# Changing a minibinder against the ribonuclease P protein

A tyrosine sits in a loop among the arginines and lysines of this site on the target, the protein component of bacterial ribonuclease P. The binder is an 84-residue design with three helices. All structures and binding effects described here are computed predictions, not measurements.

Target sequence: MAEQEHRLVTGIFLLSDNAYTKADRLRKRSEFVQVSQQGRKVQNRYFIACYCPGQNSASRIGITVTKRVGKAVTRNRIKRIVREHFRLNRKCTQPYLDINVIAKKEAVDLTSEEMFHSLNGLFEKIKRACCH

Starting binder: HNMSDEEKLAYMKRRVELVKAFAEASGTERMLFAYETVEDWYKAFQEAVEDNSDEKEEIFEEFNKQYKRALKTMEEILEAKANQ

Each variant changes the incumbent, the best binder so far, and is compared with it.

## T28Q and E36D

What comes of pairing T28Q with E36D? Predicted affinity holds steady, so neither is kept. The shorter acid in helix 2 retains a salt bridge to target R25 and trades target R83 for R27, perhaps an even exchange. Binder loop position 28 makes no lasting contact either way.

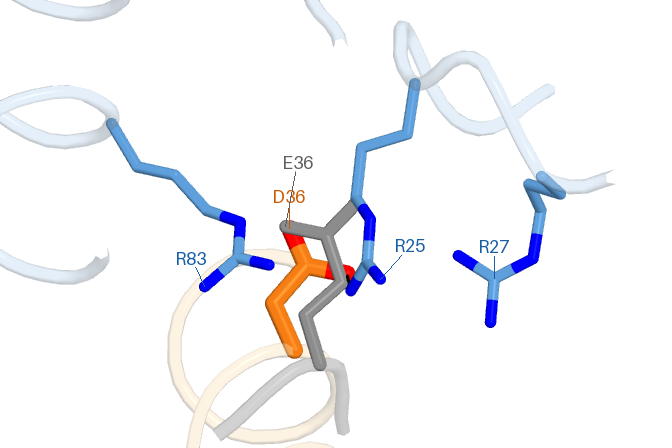
E36D beside target R25, R27 and R83, with the old side chain gray, the new one orange and target residues blue. These views use one predicted model apiece and draw its polar contacts as dashes; the text follows the consensus of the predictions, so the two can differ.

## E29D and M74F

How do E29D and M74F fare? The variant ties by the score and is set aside. Binder D29 preserves the salt bridge to target R90. In helix 3, F74 reaches beyond target L8 to G11, I12 and L15, but binder E75 loses target Q4, possibly offsetting that gain.

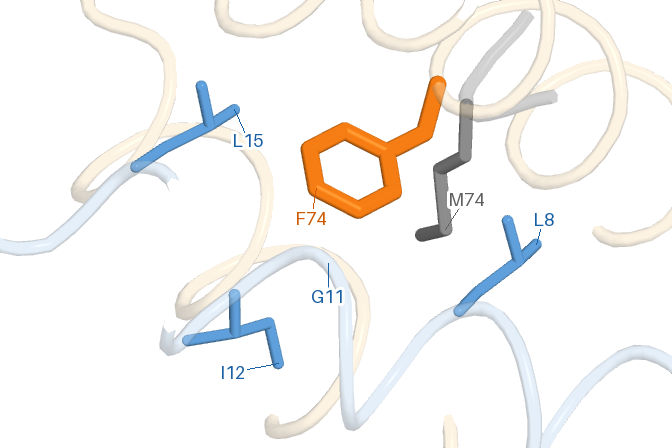
M74F with target L8, G11, I12 and L15.

## F33D and T37N

What do F33D and T37N do in helix 2? Predicted affinity rises, and this becomes the incumbent. The old phenylalanine lies against charged target residues R80, R83, E84 and R87, whereas aspartate forms a salt bridge with R87. Threonine only grazes target R80; asparagine rests against it and hydrogen-bonds to target R83. Polar groups seem to suit this patch, though neither change is tested alone.

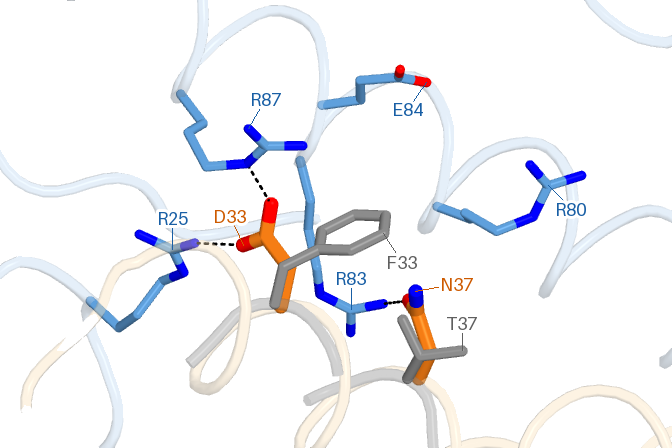
F33D and T37N among target R25, R80, R83, E84 and R87.

## E55D

Does E55D matter in helix 3? Expected affinity is about the same, and the incumbent stays. Glutamate touches target K71 and hydrogen-bonds to the backbone of target A72. The shorter aspartate does neither, suggesting these contacts are dispensable here.

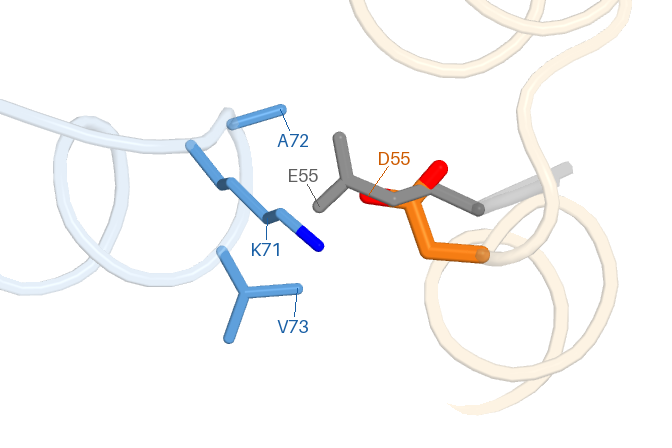
E55D near target K71, A72 and V73.

## F22M, D51N and E55D

What if F22M and D51N accompany E55D? The trio is predicted to diminish binding. Methionine in helix 1 keeps target I12 but exchanges L15 for L8, while neutral N51 loses a salt bridge to target K67. Since E55D alone is tolerated, the other changes probably contribute to the cost.

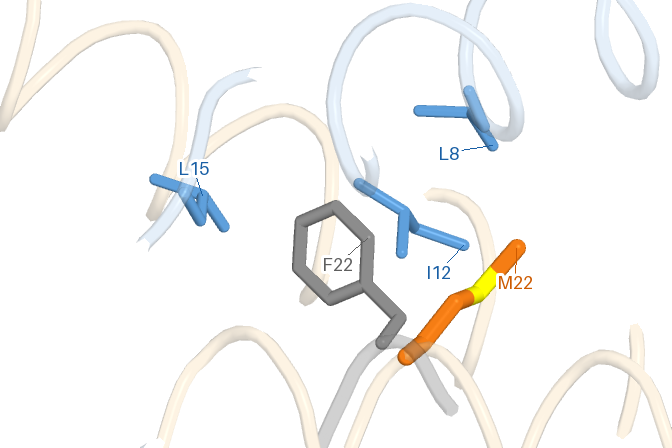
F22M beside target L8, I12 and L15.

## M74Y

What is the effect of M74Y? It is expected to enhance affinity and is carried forward. Tyrosine keeps methionine's contact with target L8, adds L15 and hydrogen-bonds to the backbone of target I12. Its hydroxyl may distinguish it from phenylalanine, although that earlier test has a different background and a second change.

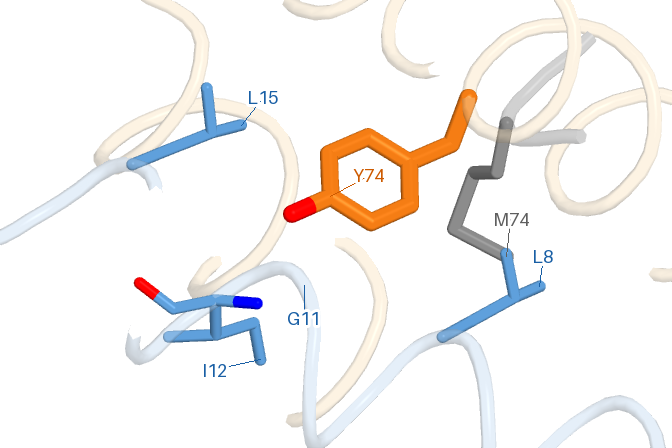
M74Y with target L8, G11, I12 and L15.

## E58R and I59F

How does the design respond to E58R and I59F? Predicted affinity falls sharply. Binder position 58 still touches target V73, and F59 lies against target A72 and V73, where isoleucine only brushes A72. However, binder N37 loses its packing against target R80, and binder E55 against target K71. Positive charge near a basic surface, added bulk or both may be responsible.

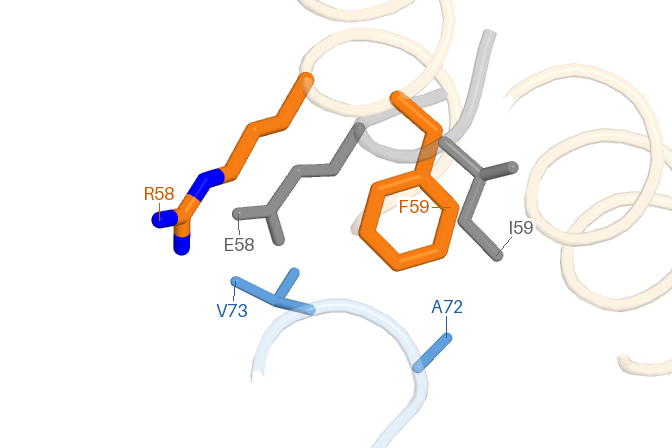
E58R and I59F facing target A72 and V73.

## A23L

Where does A23L leave the design? It is level by the score and is not adopted. Alanine in helix 1 has no stable target contact, and leucine merely skims target Y20 and K22, apparently too lightly to matter.

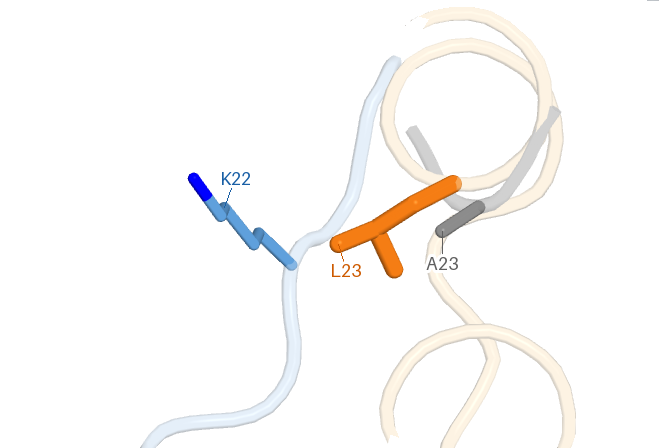
A23L near target K22.

## F22H, E24A and E29Q

What follows from F22H, E24A and E29Q? This variant is expected to be a weaker binder. Histidine gives up phenylalanine's hydrophobic contacts with target L8, V9 and I12, and alanine loses a faint touch on target Y20. Glutamine stays against target R87 but lacks the salt bridge to R90. The binder also shifts position, further obscuring each change's share.

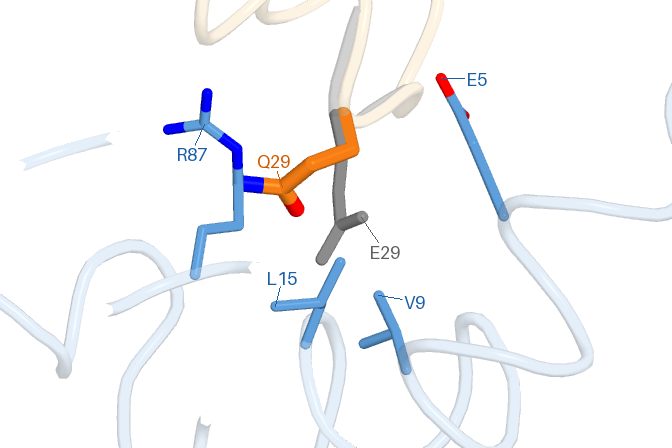
E29Q with target E5, V9, L15 and R87, the old binder overlaid on the new pose.

## L18I

Does L18I make a difference? Predicted affinity is essentially unchanged, so leucine stays. Isoleucine in helix 1 settles against target E5 and V9, where leucine hardly reaches V9. Binder N37 and Y74 lose hydrogen bonds, which may cancel the benefit.

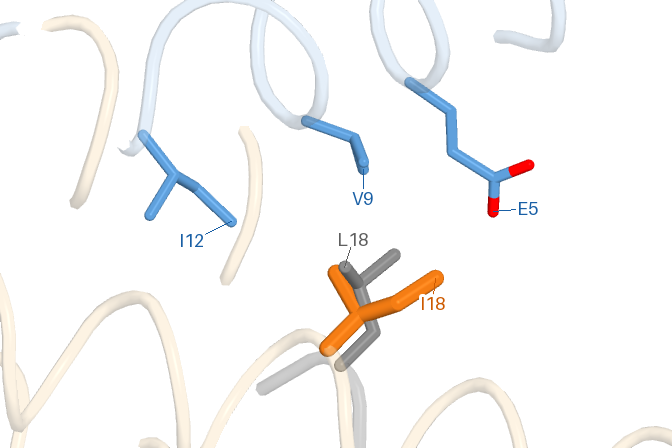
L18I beside target E5, V9 and I12.

## A23L, W41L and K43E

What happens when A23L joins W41L and K43E? The combination is predicted to boost binding and becomes the incumbent. In helix 2, L41 keeps tryptophan's contact with target N76 but releases V73. Binder E62 now meets that valine, and binder E58 forms a salt bridge with target K71.

Binder positions 23 and 43 have no consistent partner before or after. As A23L alone is neutral, plausible causes are reduced bulk at 41 and a more negative charge near a basic target.

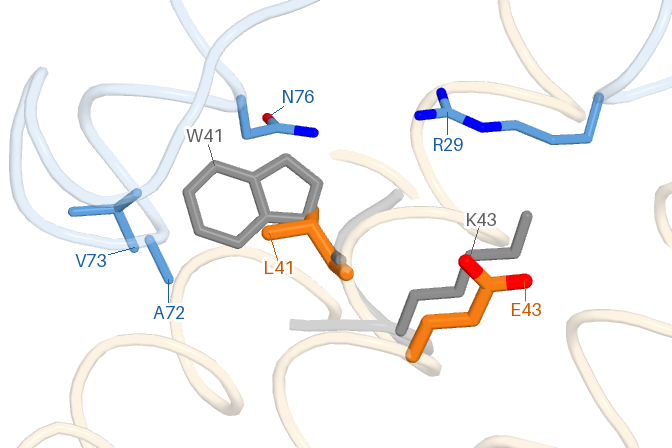
W41L and K43E with target R29, A72, V73 and N76.

## K20E

How does the charge reversal K20E compare? It is superior by the score and is kept. Lysine in helix 1 has no regular partner, whereas glutamate pairs with target K22. Nearby, binder G27 gains a backbone hydrogen bond with target Y20, and binder E29 a salt bridge with target R25. The acid seems to secure this loop, although binder Y74 and L78 leave target L15.

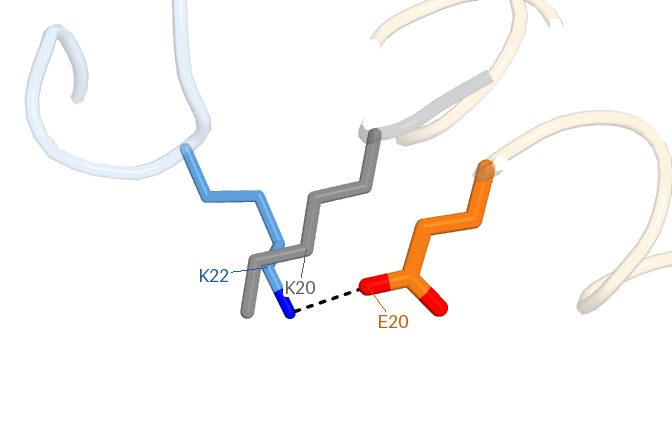
K20E beside target K22.

## L32Q and D51R

What do L32Q and D51R bring to helix 2? They are expected to reduce affinity. Leucine nestles against target Y20, T21 and R25, while polar glutamine keeps only R25. Arginine replaces an acid at the fringe of target K67, bringing like charges together. Either could hurt, and binder E20 also loses its salt bridge.

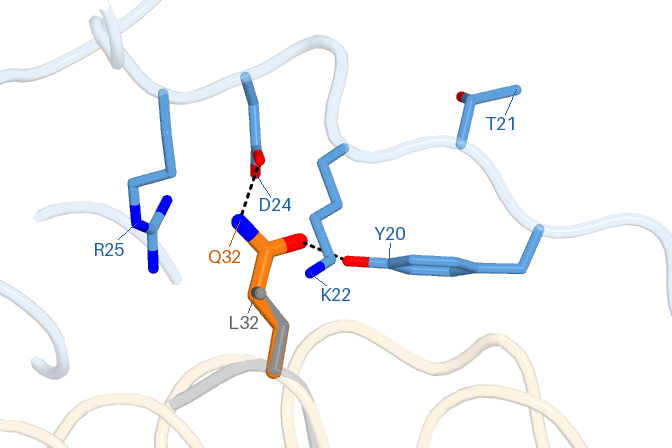
L32Q with target Y20, T21, K22, D24 and R25, the old binder overlaid on the new pose.

## D51E, E55R and E58K

What is the result of D51E, E55R and E58K? The variant is far inferior by the score. It cannot be placed reliably on the target, so its contacts are unknown. In the incumbent, E55 and E58 both engage target K71, making repulsion a likely consequence of turning them positive.

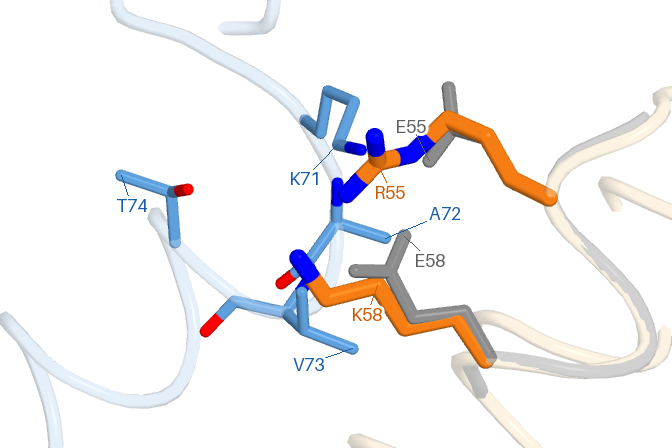
E55R and E58K near target K71, A72, V73 and T74, the variant overlaid on the incumbent's pose.

## L41E

How does L41E perform? Predicted binding is much the same, and leucine remains. Glutamate keeps the contact with target N76, adds a hydrogen bond to it and forms a salt bridge with target R80. These added contacts do not explain the tie.

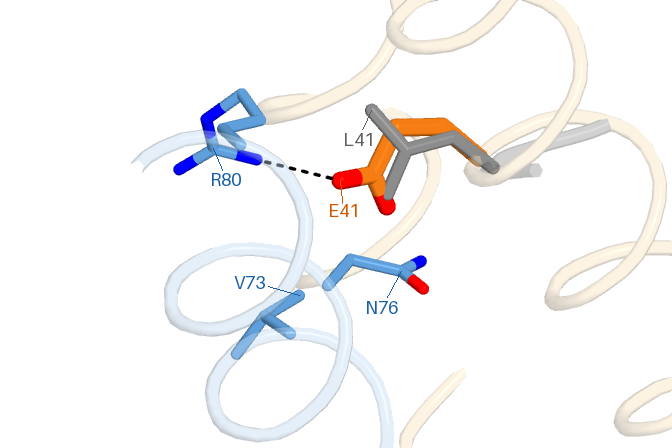
L41E with target V73, N76 and R80, the old binder overlaid on the new pose.

## L32E and E36W

What does combining L32E and E36W do? It is predicted to diminish binding greatly. Binder position 32 leaves target Y20, T21 and R25 for L26. Tryptophan still touches target R83 but cannot replace glutamate's salt bridges to R25 and R83. Lost loop packing and lost charge pairing may both contribute.

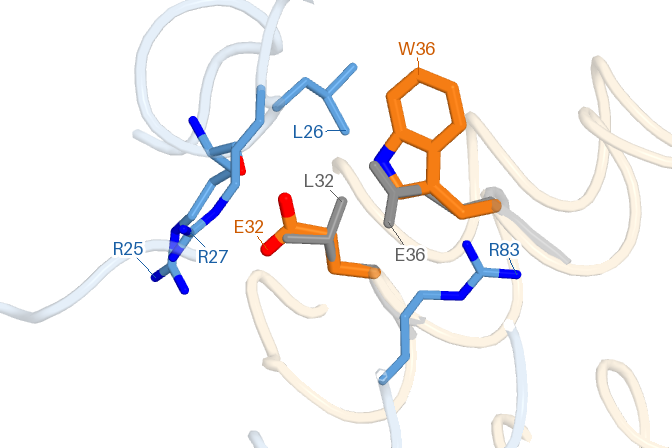
L32E and E36W with target R25, L26, R27 and R83, the old binder overlaid on the new pose.

## D40T, E58K and E62K

How do D40T, E58K and E62K turn out? Predicted affinity falls steeply. The original acids form salt bridges with target R83, K71 and R80, respectively. The variant's modelled placement is too uncertain to read, but removing these acids and adding lysines probably spoils the charge match.

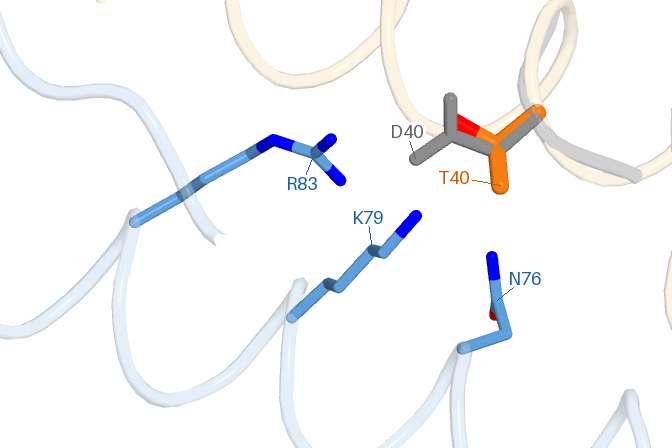
D40T near target N76, K79 and R83, the variant overlaid on the incumbent's pose.

## E29D and E55Y

What about E29D with E55Y? This is expected to be a much weaker binder. Aspartate retains target R87 and R90 but loses Y20 and R25. Tyrosine keeps target K71 but drops the hydrogen bond to A72. E29D's earlier tie comes before position 29 engages the target's Y20 loop, so length may now matter, though tyrosine's bulk could also be responsible.

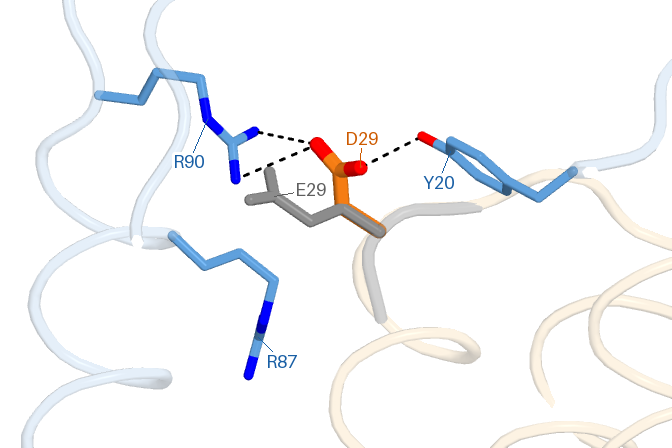
E29D with target Y20, R87 and R90, the old binder overlaid on the new pose.

## K20E, A23L, F33D, T37N, W41L, K43E and M74Y

The best design carries these changes and is far superior to the start by the score, with a confidently predicted interface.

Final binder: HNMSDEEKLAYMKRRVELVEAFLEASGTERMLDAYENVEDLYEAFQEAVEDNSDEKEEIFEEFNKQYKRALKTYEEILEAKANQ

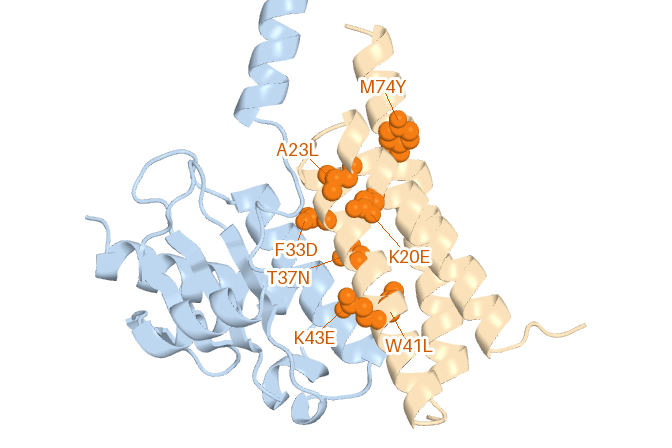
The final complex, with the target pale blue, the binder pale orange and side chains that differ from the start as orange spheres.

## What this target wants

The predictions favor an acidic binder face. In helix 2, E29, D33, E36 and D40 pair with the target's cluster of R25, R83, R87 and R90, supported by polar binder N37. Binder E20 meets target K22, while binder E58 and E62 meet target K71 and R80.

They also favor keeping binder L32 against the target's Y20 loop, while binder position 41 accepts leucine or glutamate. Tyrosine at binder position 74 is favored when introduced, although it lies outside the final interface.

The predictions disfavor combinations that put positive charge at binder positions 51, 55, 58 or 62, replace binder F22 or L32, or place aromatic rings at binder positions 36, 55 or 59. Extra contacts alone do not guarantee higher predicted affinity.